# Designing a minibinder around His57 of a *Caenorhabditis* histone acetyltransferase

His57 is the residue to learn first on this target. It sits in a loop beside Leu55 and Glu56, and one face of the binder gathers around it: Tyr40, Ile26 and Phe56 all touch it in the starting model. The target is a histone acetyltransferase from *Caenorhabditis*, possibly a single domain of it, and the binder is a minibinder of 64 residues.

Target: MINLSNPSAIEPEIRQRVQQHLVFVIHSHTCLKRDQENANRISSGQPPRHPPCHLEHCDTFKQLLRHMFECRLGPICSTKYCSSSRKIMKHWKECRDVECVVCAPIRAAQT

Starting binder: MKALSPEEFERALRENGRSPESARHIAAALNGQPEKQYAYLEAIRRGDKERASEIFMEVLSGPD

The predicted pose of the binder on its target:
């Protein structure tokens, strides 16, 4: 893992990439849950609750997430993007720094 | 080839049918990478969704 315990030390270009990687992982995780809820409602004869996704490449990330949920190799997985996405998501879940240069802008956008 | 600013690339993405939200995030991801920026635009202009996705994912993963 790039040293995410000190995000300010990360090169700005790499920091920006990590931020966008995280944005897409977080969005696709929520979007996948919304898709599952819509499907459950439709199978019960109800209209879908959530609108279609508008984020480009979200489907690609959903496929990655489905793999990650079933993956038993974790950190040593050779499936492209699995290990890096796990590391970034782990940081997101554990980070409590309100001024984190990676997480703070993303948390602010969620409000 | 000269790198497009985030604003220039975002505009090009929107002109090629990407939503404002998508254009903003894609432009941020490819910022400072002119070869990837132009390859991505070329791919979406010809409708090559698979290539566009490949470029985007490769950028986000970065070199190892």
């Amino acid at each position: 893992m790039i040293n995410l315990s000190n995000p300010s030390a990360i090169e700005p270009e790499i920091r920006q990439r990590v931020q966008q990687h995280l944005v897409f992982v977080i969005h696709s995780h929520t979007c996948l849950k919304r898709d599952q809820e819509n499907a459950n409602r439709i199978s019960s004869g109800q209209p879908p609750r959530h609108p279609p996704c508008h984020l480009e490449h979200c489907d690609t990330f959903k496929q990655l997430l489905r793999h990650m949920f079933e993956c038993r190799l974790g950190p040593i997985c050779s499936t492209k993007y699995c290990s890096s996405s796990r590391k970034i998501m782990k940081h997101w879940k554990e980070c409590r720094d309100v001024e984190c240069v990676v997480c703070a802008p993303i948390r602010a956008a969620q409000t | 080839m000269k790198a497009l600013s985030p604003e220039e690339f975002e505009r090009a993405l929107r002109e090629n049918g990407r939503s404002p939200e998508s254009a903003r995030h894609i432009a941020a991801a490819l910022n400072g990478q002119p070869e990837k920026q132009y390859a991505y635009l070329e791919a979406i202009r010809r409708g090559d969704k698979e290539r566009a996705s490949e470029i985007f994912m490769e950028v986000l993963s970065g070199p190892d």

Every structure and every outcome here is computed; nothing has been measured.

Around the His57 loop, the target offers two other kinds of surface. One is a helix whose exposed side runs from polar Gln16, Arg17 and Gln20 to greasy Val23 and Phe24. The other is a patch formed by Thr60, Phe61 and Tyr81. In the starting model, binder helix 2 covers the loop and the first helix. Binder helix 4 lies across Phe61 and Tyr81, and Tyr40 reaches His57 from helix 3. Each round below mutates the incumbent, the best design so far.

## Round 1: Ile26Phe, Asn31Asp, Phe56Leu, Glu58Asp

This round puts phenylalanine in place of Ile26, aspartate in place of Asn31, leucine in place of Phe56 and aspartate in place of Glu58. Predicted binding is sharply reduced, and the incumbent stays. In the incumbent, Ile26 (helix 2) rests against target Glu56 and His57, and Asn31 (loop) hydrogen-bonds to Gln16. Phe56 (helix 4) fills the space between Phe24, His57 and Phe61, while Glu58 only grazes Tyr81. The mutant has no trustworthy placement, so its contacts can't be read. Losing the aromatic ring at 56 may contribute, but four mutations share the result.

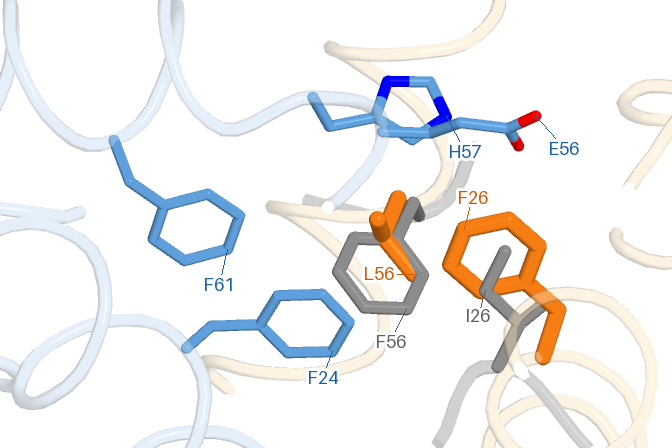
Ile26Phe and Phe56Leu, with old side chains in gray, new ones in orange and target residues Phe24, Glu56, His57 and Phe61 in blue. The close-ups each come from a single predicted structure, whose polar contacts are dashed; some don't hold up in repeat predictions, and the text doesn't count them.

## Round 2: Arg18Asn, Ser22His, His25Ala, Ser61Ile

Asparagine replaces Arg18, histidine replaces Ser22, alanine replaces His25 and isoleucine replaces Ser61. The modelled interface deteriorates badly, and the incumbent holds. Arg18, in the loop before helix 2, forms a salt bridge with target Glu56. The side chain of Ser22 (helix 2) hydrogen-bonds to the backbone of His54 and Glu56. His25, a turn further on, bonds to Gln20 and lies against Val23 and Phe24. Ser61 (helix 4) sits on Tyr81. Asparagine has no charge to pair with Glu56, which probably hurts, though no single mutation can be blamed.

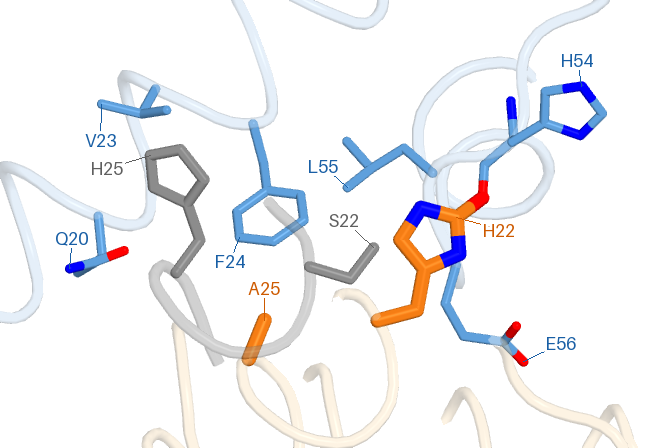
Ser22His and His25Ala, with target residues Gln20, Val23, Phe24, His54, Leu55 and Glu56.

## Round 3: Tyr40Lys

Lysine in place of Tyr40, on helix 3, is the only mutation. It underperforms the incumbent by a wide margin in silico and is dropped. Tyr40 both hydrogen-bonds to target His57 and lays its ring against it. Lysine brings a flexible, positively charged chain with no ring, and the model finds no reliable placement for the mutant. The likely reason is the loss of the aromatic surface against His57.

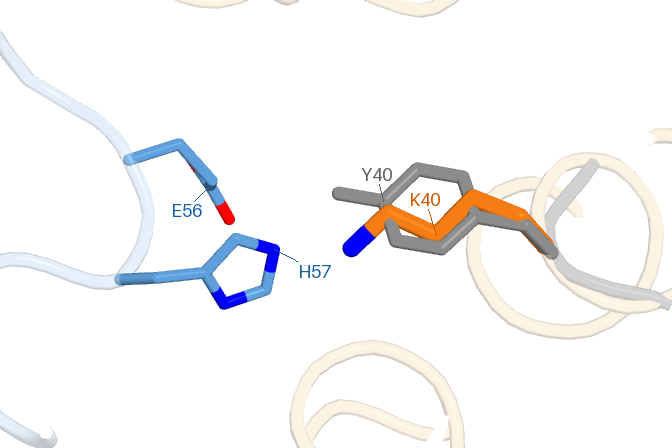
Tyr40Lys, with the variant laid onto the earlier design's pose and target residues Glu56 and His57 shown.

## Round 4: Ser53Ala

Alanine takes the place of Ser53 on helix 4. Predicted binding is essentially unchanged, and the incumbent is kept. Ser53 hydrogen-bonds to target Thr60; alanine cannot, and makes only slight contact with His57 and Thr60. Ile26 also loses its contact with His57. Since the prediction hardly moves, the Thr60 hydrogen bond appears to contribute little in this setting.

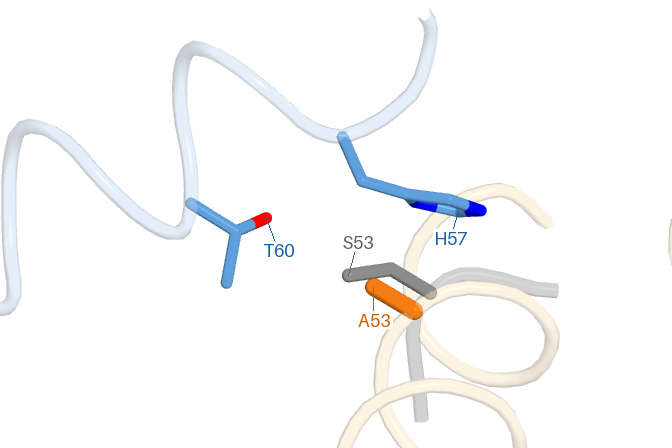
Ser53Ala, with target residues His57 and Thr60.

## Round 5: Tyr40Phe

Phenylalanine stands in place of Tyr40, again as a lone mutation. Predicted binding is greatly reduced, so the tyrosine stays. This is a finer test than lysine, because phenylalanine keeps the ring and removes only the hydroxyl. Without that hydroxyl, the side chain can no longer hydrogen-bond to target His57, and the model again loses its grip on a pose. Taken with round 3, this suggests that the ring alone is not enough.

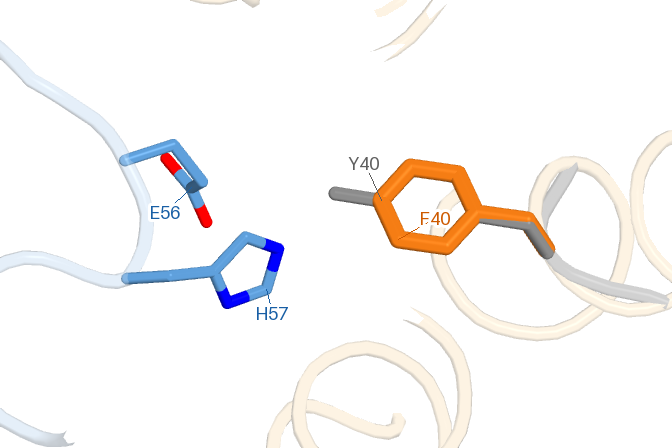
Tyr40Phe, with the variant laid onto the earlier design's pose and target residues Glu56 and His57 shown.

## Round 6: Ala28Ser, Leu60Met

Serine replaces Ala28 on helix 2, and methionine replaces Leu60 on helix 4. The pair underperforms the incumbent in silico and is not carried forward. Ala28 rests on target Gln20, and serine adds a hydrogen bond there. Leu60 covers Gln20, His21 and Phe61; methionine keeps all three and also reaches Phe24. On contacts alone the mutant looks richer, so they do not explain the drop.

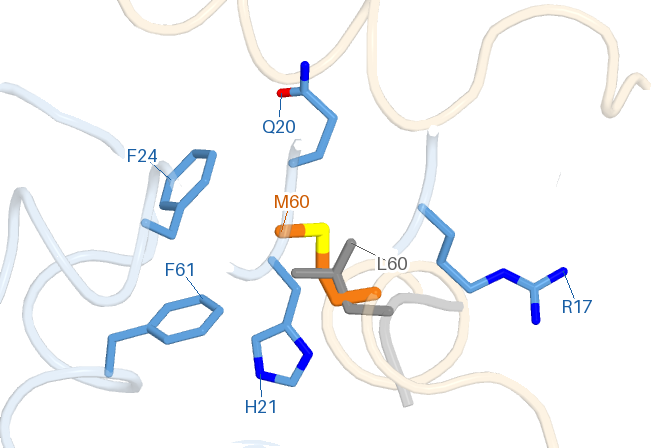
Leu60Met, with target residues Arg17, Gln20, His21, Phe24 and Phe61.

## Round 7: Ala28His, Ala52Glu, Glu58Tyr, Leu60Glu

Histidine goes in for Ala28, glutamate for Ala52, tyrosine for Glu58 and glutamate for Leu60. The modelled interface deteriorates severely, and the incumbent remains. Ala28 lies on target Gln20, Ala52 (helix 4) skims His57, Glu58 skims Tyr81, and Leu60 covers Gln20, His21 and Phe61. No dependable pose survives. A negative charge at 60, next to greasy Phe61, is a plausible contributor, but the other three mutations cannot be cleared.

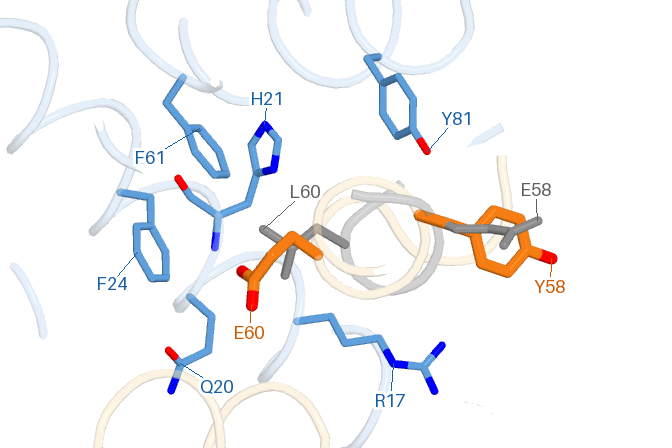
Glu58Tyr and Leu60Glu, with target residues Arg17, Gln20, His21, Phe24, Phe61 and Tyr81.

## Round 8: Ala29Ser, Gln33Asn, Phe56Ser, Glu58Ile

The mutations are serine in place of Ala29, asparagine in place of Gln33, serine in place of Phe56 and isoleucine in place of Glu58. Predicted binding falls steeply, and none is kept. Ala29 (helix 2) touches target Gln20, Gln33 (loop) brushes Arg17, and Glu58 brushes Tyr81. Phe56 makes the largest contact of the four, against Phe24, His57 and Phe61. Serine is small and polar, so it probably leaves that greasy space unfilled, though this round does not test it alone.

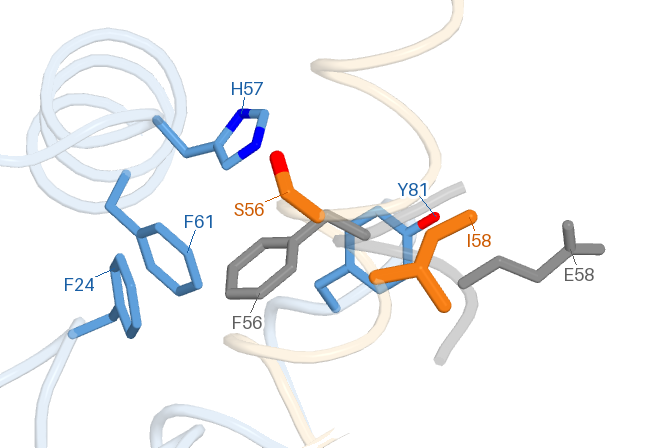
Phe56Ser and Glu58Ile, with the variant laid onto the earlier design's pose and target residues Phe24, His57, Phe61 and Tyr81 shown.

## Round 9: Glu54Asp

Aspartate in place of Glu54, on helix 4, keeps the charge and shortens the side chain. Predicted binding is unchanged to within a small margin, and the incumbent stays. Glu54 makes only a marginal contact with target Tyr81, and aspartate makes none that lasts. Ile26 again loses His57, as in round 4, and again the prediction does not suffer. Position 54 seems to sit at the edge of the interface.

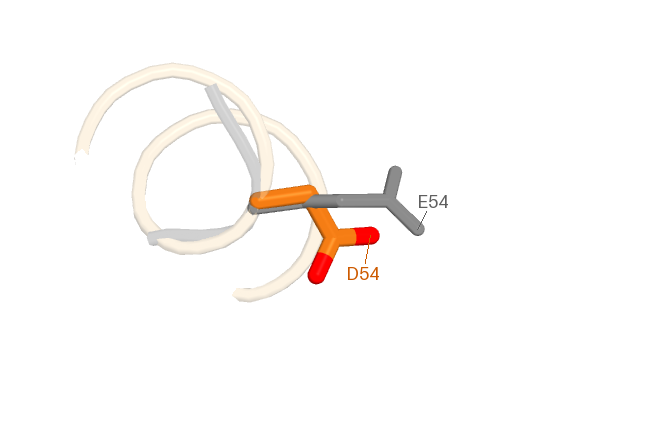
Glu54Asp, with no target residue close enough to be drawn.

## Round 10: Ser22Ala, Ser61Phe

Alanine replaces Ser22 and phenylalanine replaces Ser61. In silico the double mutant does far worse than the incumbent and is set aside. Ser22 hydrogen-bonds through its side chain to the backbone of target His54 and Glu56, which alanine cannot do. Ser61 sits on Tyr81, where phenylalanine is much bulkier. Either change could be responsible, and round 2 also altered both positions, so the two remain entangled.

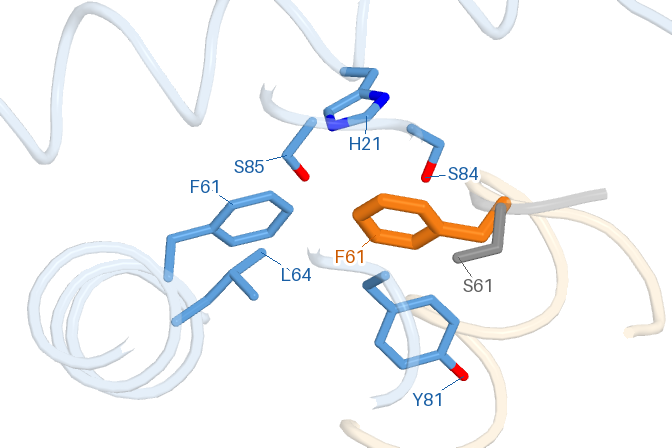
Ser61Phe, with target residues His21, Phe61, Leu64, Tyr81, Ser84 and Ser85.

## Round 11: Glu58Asp, Pro63Ala

Aspartate takes the place of Glu58 on helix 4, and alanine the place of Pro63 in the C-terminal loop. Predicted binding is improved, and the pair becomes the new incumbent. Glu58 had only grazed target Tyr81; Asp58 hydrogen-bonds to it and forms a salt bridge with Lys80. Position 63 has no steady target contact before or after. The opposite charges at Asp58 and Lys80 offer a likely reason, but an indirect effect of Pro63Ala cannot be excluded.

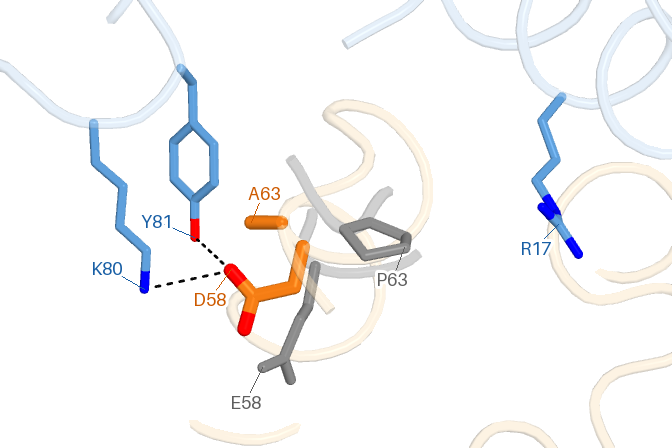
Glu58Asp and Pro63Ala, with target residues Arg17, Lys80 and Tyr81.

## Round 12: Gln33Glu, Leu60Met

Glutamate replaces Gln33 and methionine replaces Leu60. The modelled interface deteriorates heavily, and the incumbent keeps its place. Glu33 gains a salt bridge with target Arg17, which Gln33 merely brushed. Met60 keeps its neighbors Gln20, His21 and Phe61, adds Phe24, and retains the backbone hydrogen bond to His21. The one listed loss is His25's contact with Val23. That seems too little to account for the fall, which the contacts leave unexplained.

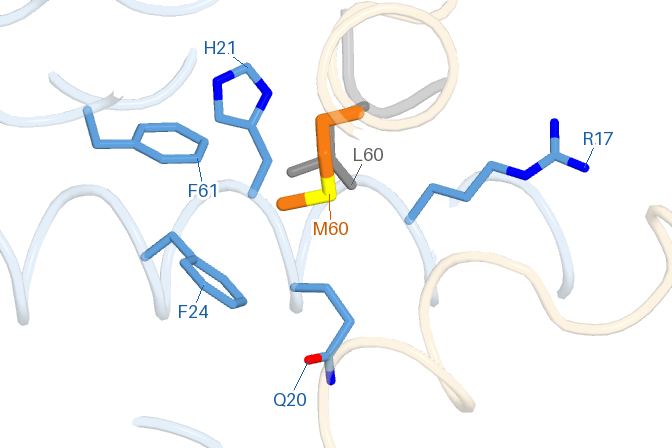
Leu60Met, with target residues Arg17, Gln20, His21, Phe24 and Phe61.

## Round 13: Ala52Ser, Asp58Glu

Serine goes in for Ala52, and glutamate returns in place of Asp58. The result is reduced predicted binding, so Asp58 stays. Glu58 loses both the salt bridge with target Lys80 and the hydrogen bond to Tyr81, falling back to a light touch on Tyr81. Ser52 touches His57 as lightly as alanine did, while neighboring Ser53 swaps its hydrogen bond from Thr60 to His57. The lost charge pairing is the likelier cause, though Ala52Ser is not ruled out.

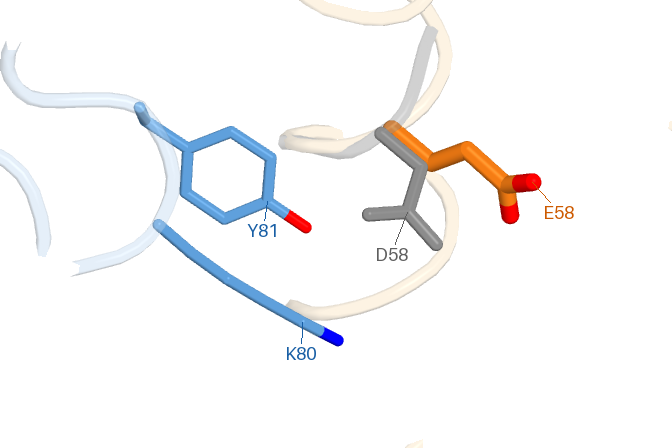
Asp58Glu, with target residues Lys80 and Tyr81.

## Round 14: Ala28Asn, Tyr40Asn

Asparagine replaces both Ala28 and Tyr40. Predicted binding drops drastically, and both original residues remain. Ala28 lies against target Gln16 and Gln20, while Tyr40 holds His57 by hydrogen bond and ring. No believable pose is left to inspect. Asparagine is polar but has no aromatic ring, so the loss at 40 fits rounds 3 and 5; any share due to Ala28Asn is unknown.

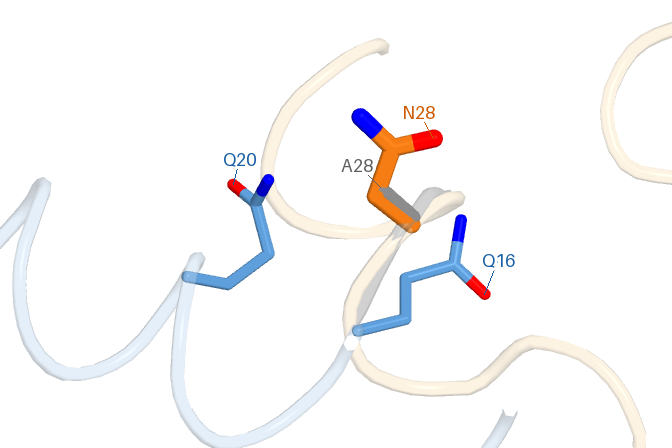
Ala28Asn, with the variant laid onto the earlier design's pose and target residues Gln16 and Gln20 shown.

## Round 15: Asp64Leu

Leucine replaces Asp64, the binder's last residue. It outperforms the incumbent in silico and is carried forward. Asp64 has no steady contact with the target, whereas Leu64 settles against Ile2, Leu4, His21 and Ser84. Leu60 also picks up Arg17, though its backbone hydrogen bond to His21 disappears. With only one mutation made, the gain belongs to it, and the likely reason is a greasy side chain meeting Ile2 and Leu4.

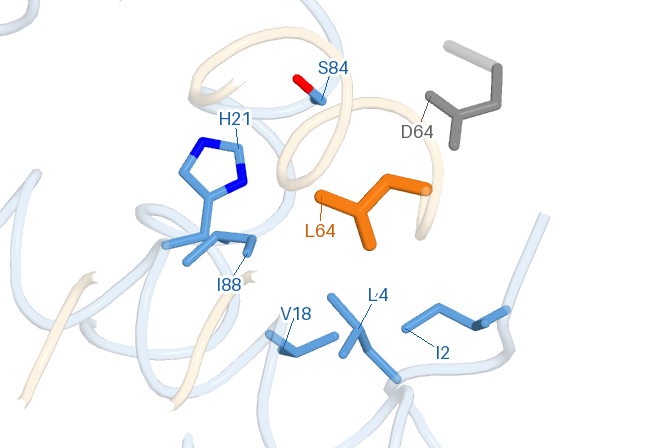
Asp64Leu, with the old binder laid onto the new pose and target residues Ile2, Leu4, Val18, His21, Ser84 and Ile88 shown.

## Round 16: Met57Phe

Phenylalanine in place of Met57, on helix 4, is the sole mutation. Predicted binding is reduced, and methionine stays. Both side chains rest on target Thr60, Phe61 and Tyr81. The only listed loss is Ile26's contact with His57, which also vanished in rounds 4 and 9 without harm. Phenylalanine's rigid ring may fit less easily than flexible methionine, but the contacts do not show it.

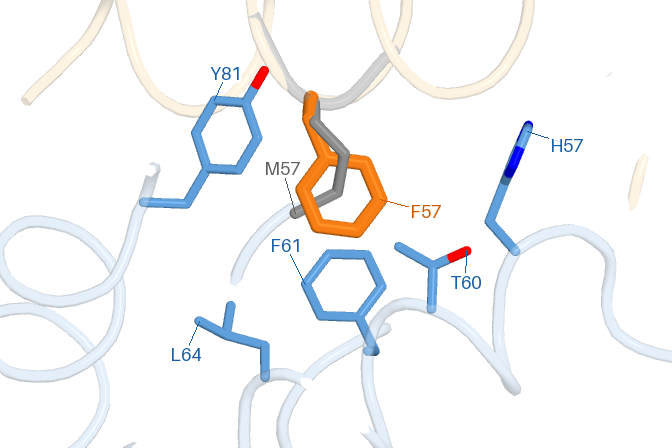
Met57Phe, with target residues His57, Thr60, Phe61, Leu64 and Tyr81.

## Round 17: Glu21Val, Ala29Leu, Phe56Leu, Leu60Trp

Valine replaces Glu21, leucine replaces Ala29, leucine replaces Phe56 and tryptophan replaces Leu60. The modelled interface is far worse than the incumbent's, and all four are dropped. Glu21 (helix 2) lies along target Leu55, Ala29 touches Gln20, Phe56 fills in among Phe24, His57 and Phe61, and Leu60 covers Arg17, Gln20, His21 and Phe61. With no firm pose, the cause stays open; the much larger tryptophan at 60 may crowd the site.

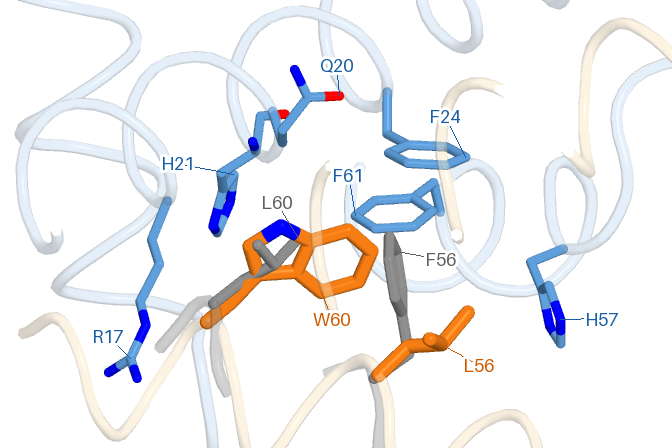
Phe56Leu and Leu60Trp, with target residues Arg17, Gln20, His21, Phe24, His57 and Phe61.

## Round 18: Arg18Ile, Gln33Asp, Tyr38His, Leu60Ile

Isoleucine replaces Arg18, aspartate replaces Gln33, histidine replaces Tyr38 and isoleucine replaces Leu60. Predicted binding is improved, and the set becomes the incumbent. Ile18 gives up the salt bridge with target Glu56 but still lies against it. Asp33 lets go of Arg17, and position 38 (helix 3) has no steady contact either way. Ile60 keeps Gln20 and Phe61 but leaves Arg17 and His21. Elsewhere, the backbones of Ala29 and Val59 now hydrogen-bond to Arg17, and Ser61 hydrogen-bonds to His21, while His25 and Ala28 release Gln20. The new hydrogen bonds may outweigh the losses, but no one mutation earns the credit.

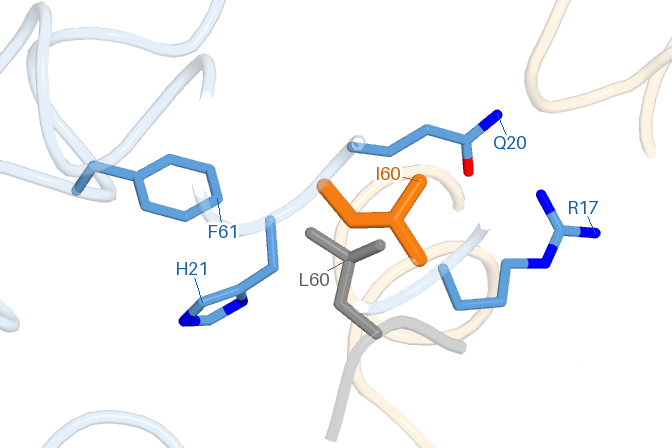
Leu60Ile, with target residues Arg17, Gln20, His21 and Phe61.

## The final design

The round 18 design is the best overall, and it outperforms the starting binder by a large margin in silico.

Final binder: MKALSPEEFERALRENGISPESARHIAAALNGDPEKQHAYLEAIRRGDKERASEIFMDVISGAL

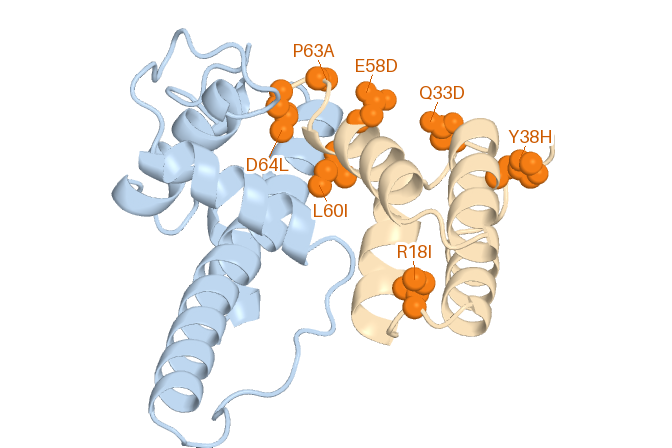
The whole final complex, with the target in pale blue, the binder in pale orange and the side chains that differ from the start as orange spheres.

## What this target wants from a binder

The predictions favor building around target His57 with a tyrosine at binder position 40. It is the clearest lesson: lysine and phenylalanine each fail alone, so both ring and hydroxyl seem to be needed.

Helix 4 should present a mostly greasy face. Phenylalanine at 56 sits against Phe24 and His57, and every design that replaces it does far worse, though always alongside other mutations. Methionine at 57 is favored over phenylalanine in a direct test. Position 60 suits a medium-sized greasy residue: leucine and isoleucine appear in the best designs, while methionine, glutamate and tryptophan appear only in weaker, mixed ones. At the C-terminus, leucine at 64 is a clean gain over aspartate.

Polar groups pay where they have a partner. Serine at 22 reaches the backbone of the His54–Glu56 loop and is best kept, as is serine at 61, although the two were only ever changed together. Aspartate at 58 is favored over glutamate, with Lys80 as the probable reason, but neither comparison isolates it. The Arg18 salt bridge with Glu56 appears dispensable when isoleucine takes its place within the round 18 set.

Positions 53 and 54 tolerate the small changes tried, which makes them reasonable places to adjust other properties. What to avoid is losing the tyrosine at 40, placing charge or great bulk at 60, and trusting a longer list of contacts by itself: rounds 6 and 12 both add contacts and still lose predicted binding.